Scientist: The target is an ACB domain-containing protein from Glomeraceae: MTDTISSLVFNNAAQDFATHAKANKFTAEEVLEGYGLYKQAVSGDIPNDKTNSEAVQDIAWSMKKGIAQDEAATQYIAFVDKLKSKYSL

The starting binder is this nanobody, numbered sequentially along its chain: EVQLLESGGGLVQPGGSLRLSCAASGFTDRQEIESWVRQAPGKGPEWVSGIFGSSGKKYYARSVKGRFTISRDNSKNTLYLQMNSLRAEDTAVYYCARFYINLPDVGRIELTIYRGQGTLVTVSS

The two are predicted to dock like this:
């Protein structure tokens, strides 16, 4: 089972994303896309009591509703790699 | 000094239209989301619509999609919300807002929000 390796790859991607986002390298749209995928990967679907939330981060998370957690993690890793390539990071 | 000033609110009958404006000054060219947020009496804030500054991509709450249109005029640094087919449940104070997004930690998002004083929209017979 490769869950430990997959967790390391995912956590490394999350750390890279946070580091570069703190350095203001990404657009707001890119930060929200990554956040939504991250929340879907670690938490699954947004809780029903948050589906009417006006918070922009909850909106970003709700847009990923229905994506399986492992698939969201895969998409997150790919997204971070795409951003690193786009910005030569 | 950042400032946002909403205008264009008023009293309108159901089915009517209004166009809201938001004049902005003092903002930098930071990556941001320009948006409209509304607050109905006795309720919490609701995000209505937004434009991503980077891509120009527009986003609408399900409750307003197809009825409201967000736009901006870069030459005037002004954000607009065209509201058509208004309903009683659209009654609210409408704020324009700019959201700046920080990621202080893995999986945590932090928002800095600038908003104006709001403009009242009342939809009533």
């Amino acid at each position: 089972m490769t869950d430990t390796i997959s967790s390391l790859v995912f956590n490394n991607a999350a750390q890279d994303f946070a580091t570069h986002a703190k350095a203001n390298k990404f657009t707001a749209e890119e930060v929200l896309e990554g956040y939504g995928l991250y929340k879907q990967a670690v938490s699954g679907d947004i809780p029903n009591d948050k589906t009417n939330s006006e918070a922009v981060q909850d909106i970003a998370w709700s847009m990923k509703k229905g994506i399986a957690q492992d698939e969201a993690a895969t998409q997150y890793i790919a997204f971070v790699d795409k951003l690193k390539s786009k910005y030569s990071l | 000094e950042v400032q946002l000033l909403e205008s264009g609110g008023g009293l309108v009958q159901p089915g009517g239209s209004l166009r809201l404006s938001c004049a902005a000054s003092g903002f930098t060219d930071r990556q941001e989301i320009e948006s409209w947020v509304r607050q109905a009496p006795g309720k919490g804030p609701e995000w209505v619509s937004g434009i991503f500054g980077s891509s120009g991509k527009k986003y609408y709450a399900r409750s307003v999609k197809g009825r409201f249109t967000i736009s901006r005029d870069n030459s005037k640094n002004t954000l607009y919300l065209q509201m058509n087919s208004l309903r009683a449940e659209d009654t609210a104070v409408y704020y324009c807002a700019r959201f700046y997004i920080n990621l202080p930690d893995v999986g945590r998002i932090e928002l800095t929000i600038y908003r104006g004083q709001g403009t009242l929209v009342t939809v009533s017979s």

Colleague: All structures and effects here come from computation, not from experimental measurement.

Scientist: What happens with Q31R, F99L, I101L and I109L together in the binder?

Colleague: Q31 in CDR1 hydrogen-bonds to the backbone of target F26. In CDR3, F99 has no lasting contact, I101 rests on target A28, V31 and L32, and I109 on target Y35 and Q57. The modelled interaction gets stronger, making this mutant the running best. R31 now meets target N24, L101 keeps A28 and L32, L109 keeps both partners, and L99 stays unengaged. No single substitution can take the credit.

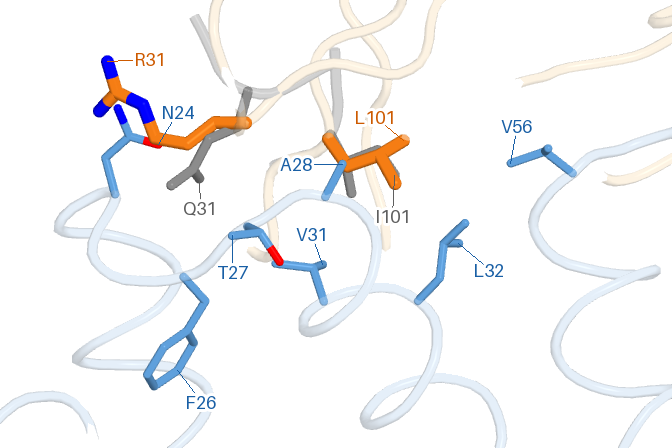
Q31R and I101L near target N24, F26, A28 and L32, with old side chains gray, new ones orange and target residues blue. The close-ups each come from a single predicted structure, whose polar contacts are dashed; the text goes by what most predictions agree on, which may be fewer bonds.

Scientist: And V106P on top of that?

Colleague: This CDR3 valine touches target A14, Q15 and Y38. Proline is predicted to boost binding and is carried forward. It keeps A14 and Y38 and trades Q15 for A18, so its compact ring may fit better against these small helical alanines, perhaps also steadying the loop.

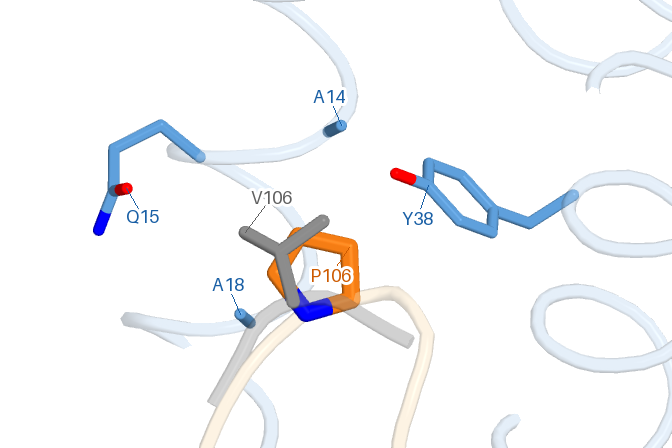
V106P beside target A14, Q15, A18 and Y38.

Scientist: What does L109D do?

Colleague: L109 lies against target Y35 and Q57. The mutant is expected to be a far weaker binder, so leucine stays. No reliable bound arrangement emerges, but burying a charge beside the tyrosine ring would probably be costly.

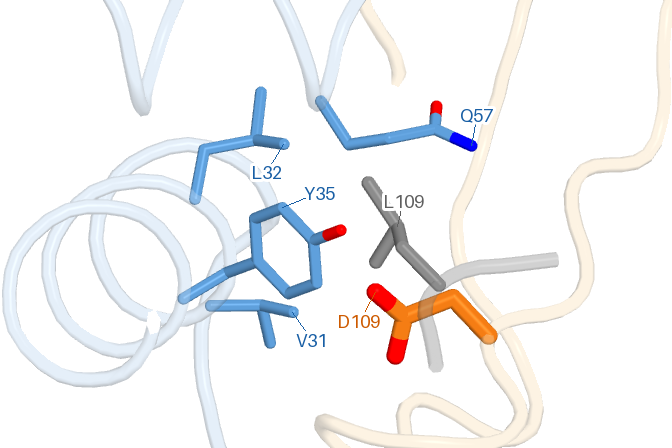
L109D with target V31, L32, Y35 and Q57.

Scientist: How about L109A?

Colleague: Starting from the same leucine contacts, the modelled interaction gets weaker, and the substitution is dropped. Alanine still reaches target Y35 and Q57, but likely fills the space less fully. Nearby, binder L101 loses target A28, and binder L103 exchanges target A21 for V31.

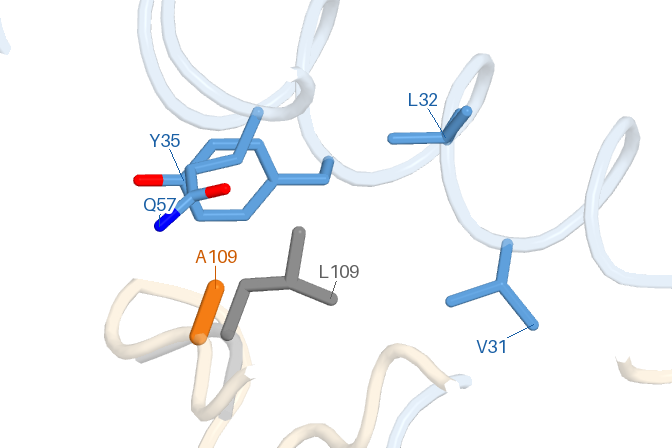
L109A with target V31, L32, Y35 and Q57.

Scientist: What about N102K, also in CDR3?

Colleague: N102 has no persistent partner on the target. Predicted binding is essentially unchanged, and the running best keeps asparagine. Lysine finds no partner either, which may explain the indifference, although binder L103 picks up target V31 and Y35.

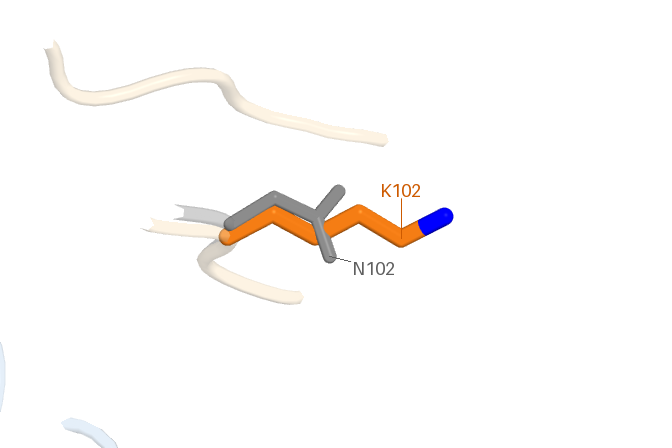
N102K, with no target residue near enough to draw.

Scientist: And Y59N in CDR2?

Colleague: The binder's Y59 leans on target M63. The modelled interaction holds about level, and tyrosine is retained. Asparagine makes no stable contact, and binder R62 loses hydrogen bonds to target T51 and N52, while binder R30 gains target F26. The lost contacts may matter little, or be offset.

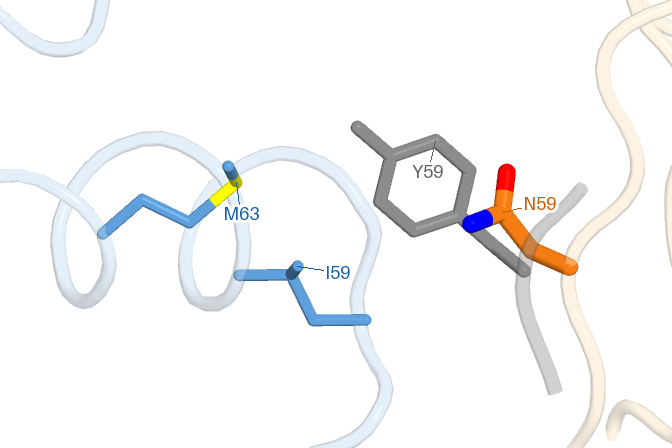
Y59N near target I59 and M63.

Scientist: What comes of L103R?

Colleague: L103 in CDR3 nestles against target F17, A18 and A21. Arginine is predicted to diminish binding sharply and is not adopted. The complex cannot be placed with confidence, plausibly because a long, charged side chain suits this nonpolar helix face poorly.

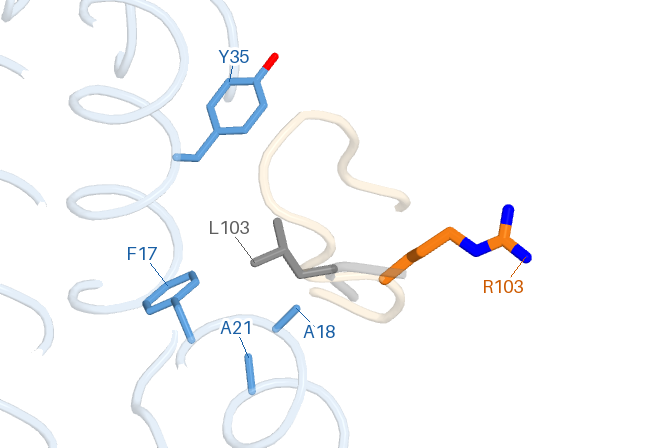
L103R beside target F17, A18, A21 and Y35.

Scientist: How does S55R fare?

Colleague: S55 in CDR2 hydrogen-bonds to target E29. This mutant is expected to be a weaker binder, so serine remains. Despite its opposite charge, arginine forms no lasting contact with E29 or any other target residue. A short hydroxyl side chain seems better placed to meet that carboxylate.

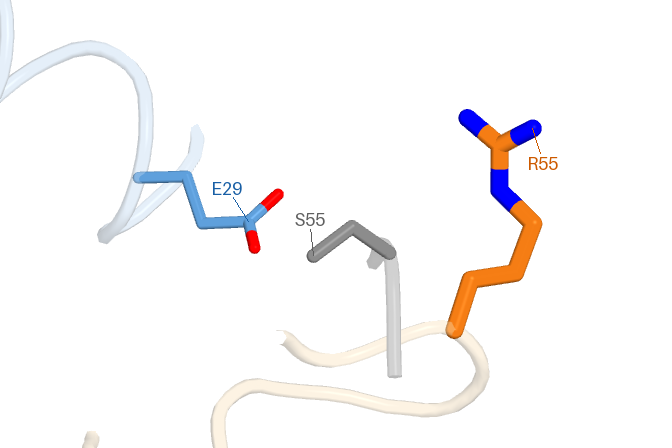
S55R and target E29.

Scientist: Back in CDR3, what about L109N?

Colleague: Replacing the leucine on target Y35 and Q57 makes the modelled interaction much weaker, and the running best stands. There is no trustworthy bound structure to inspect. Since asparagine is neutral, polarity even without charge appears unwelcome here.

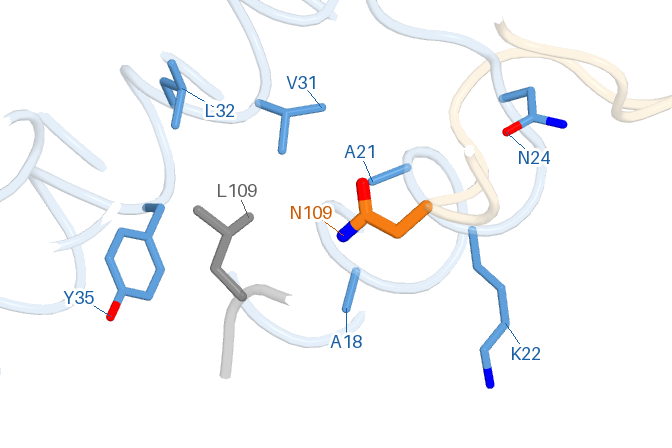
L109N laid onto the earlier design's pose, with target residues including V31, L32 and Y35.

Scientist: Suppose F52K and S55K come together?

Colleague: F52 in CDR2 covers target A28, E29 and L32, while S55 bonds to E29. The pair is predicted to diminish binding greatly and is discarded. K52 touches only target T27, and K55 has no regular partner. Losing both nonpolar contact and the hydrogen bond may be responsible, but their shares cannot be separated.

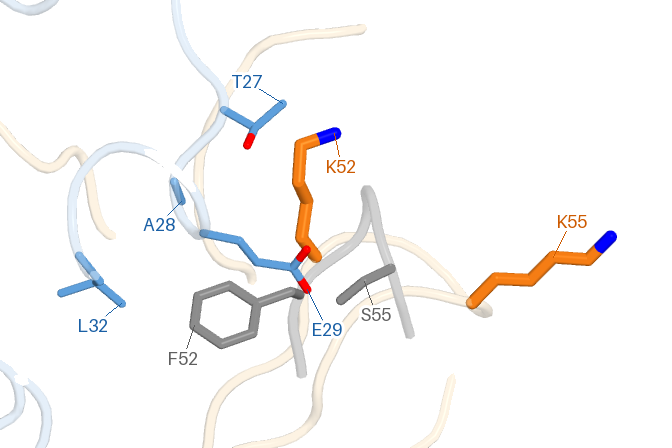
F52K and S55K near target T27, A28, E29 and L32.

Scientist: What about R31I, S55T, L103I and G107N combined?

Colleague: Beforehand, R31 touches target N24, S55 bonds to target E29, L103 sits on target F17, A18 and A21, and G107 grazes target Y35, Y38 and K39. The modelled interaction gets weaker, so none is kept. I31 loses its contact, T55 preserves the bond, I103 adds target V31, and N107 rests on Y38. In the framework, binder R62 lets go of target T51 and N52. These mixed changes single out no cause.

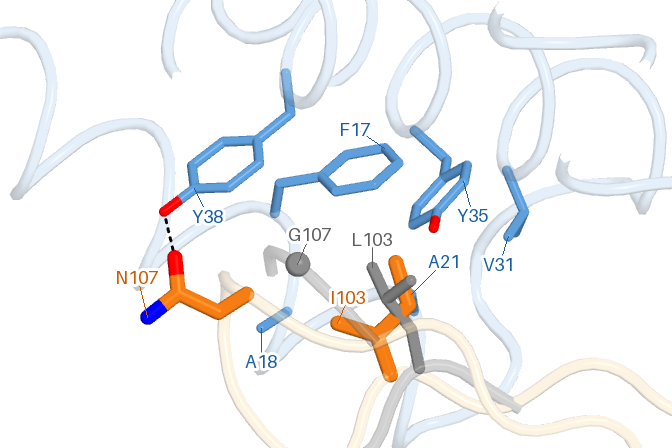
L103I and G107N with target F17, A18, A21, V31, Y35 and Y38.

Scientist: And S54N with L109W?

Colleague: S54 in CDR2 contacts target T27, and L109 contacts target Y35 and Q57. A much weaker binder is expected, leaving the running best as it is. The prediction settles on no dependable complex. Tryptophan may be too bulky for the site, though S54N could also contribute.

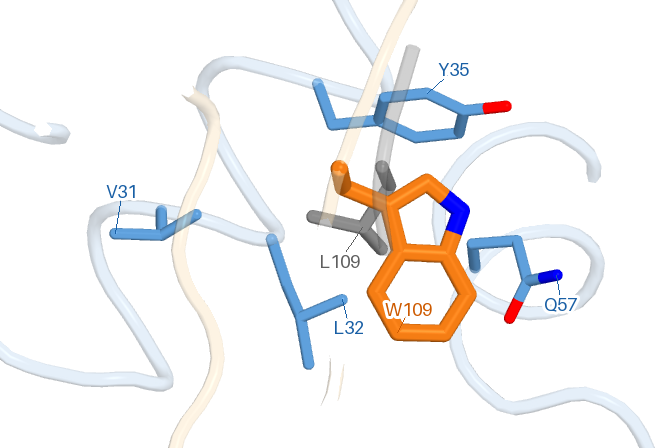
L109W beside target V31, L32, Y35 and Q57.

Scientist: What does P106L do?

Colleague: P106 fits against target A14, A18 and Y38. Leucine is predicted to diminish binding substantially, so proline stays. Leucine keeps A14 and Y38 but misses A18, suggesting that shape matters beyond simply being nonpolar.

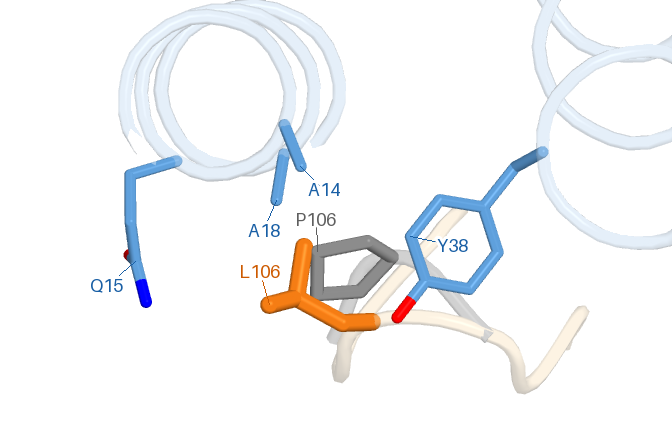
P106L with target A14, Q15, A18 and Y38.

Scientist: And P106M?

Colleague: With that same proline replaced, the modelled interaction gets far weaker, and methionine is set aside. It touches target A14, Q15 and Y38, as valine did, while binder S63 gains a hydrogen bond to target E54. Of the residues tried here, only proline engages A18, which supports the idea of a specific fit for its ring.

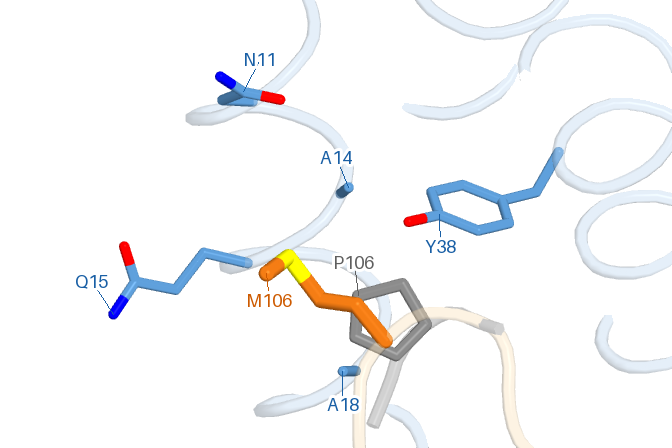
P106M with target N11, A14, Q15, A18 and Y38.

Scientist: How do P104L and L111Y behave together?

Colleague: Both lie in CDR3, where P104 only brushes target K22 and L111 rests on target V56. They are predicted to boost binding, and both join the running best. The backbone of L104 hydrogen-bonds to K22, Y111 keeps V56, and binder L109 gains a backbone hydrogen bond to target Q57. The loop may seat itself better, through either substitution or both.

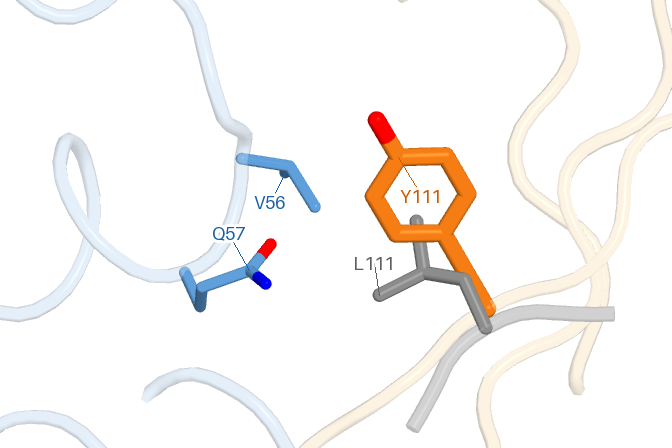
L111Y near target V56 and Q57.

Scientist: What about F52A?

Colleague: F52 spans target A28, E29 and L32. The mutant is expected to be a stronger binder and becomes the running best. Alanine only skims E29, but binder I33 and Y59 now reach L32, and binder K57 meets E29. Removing the ring probably lets these neighbours close in, which the long, charged lysine tried earlier might not allow.

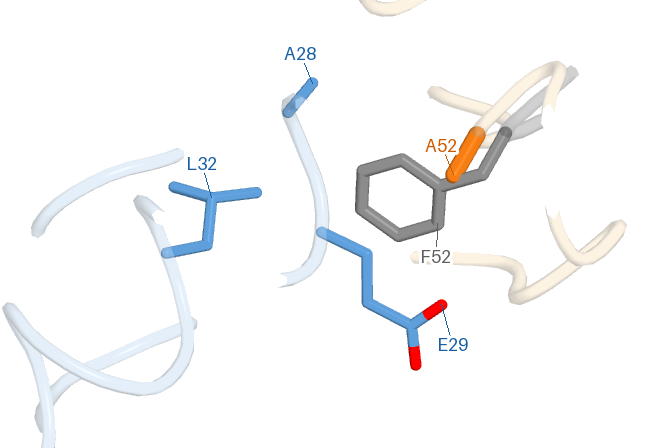
F52A beside target A28, E29 and L32.

Scientist: Which design is best overall?

Colleague: That one, which carries Q31R, F52A, F99L, I101L, P104L, V106P, I109L and L111Y. Its interface is confidently modelled, and it is expected to be a far stronger binder than the start: EVQLLESGGGLVQPGGSLRLSCAASGFTDRREIESWVRQAPGKGPEWVSGIAGSSGKKYYARSVKGRFTISRDNSKNTLYLQMNSLRAEDTAVYYCARLYLNLLDPGRLEYTIYRGQGTLVTVSS

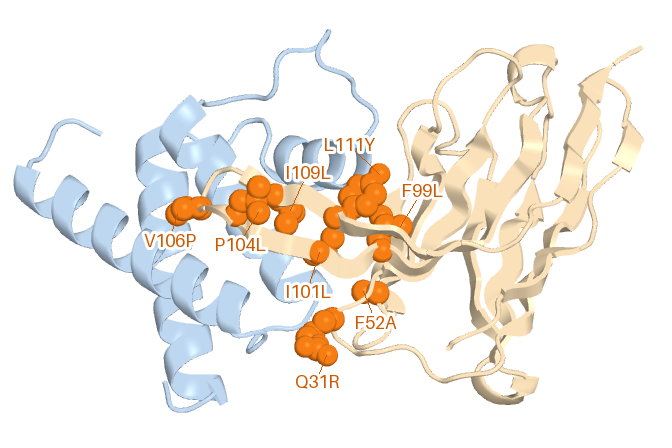
The whole final complex, with the target pale blue, the binder pale orange and side chains that differ from the start as orange spheres.

Scientist: So what does this target want from a binder?

Colleague: The predictions favor a nonpolar CDR3 shaped to the target's helices. That means leucine at 103 against target F17, A18 and A21, proline at 106 against target A14, A18 and Y38, and leucine at 109 against target V31, Y35 and Q57. Binder L101 and Y111 extend this surface, and backbone hydrogen bonds from 104 and 109 support it, though their individual worth is unresolved.

In CDR2, the predictions favor small side chains at two positions: alanine at 52, apparently leaving room around target L32, and serine at 55 for the hydrogen bond to target E29. Binder positions 59 and 102 each tolerate the one substitution tried.

They argue against arginine at 103, polar or undersized residues at 109, long side chains at 106, and long basic ones at 55, even with a glutamate nearby. Tryptophan at 109 and lysine at 52 also look unfavorable, although each appears only alongside another substitution.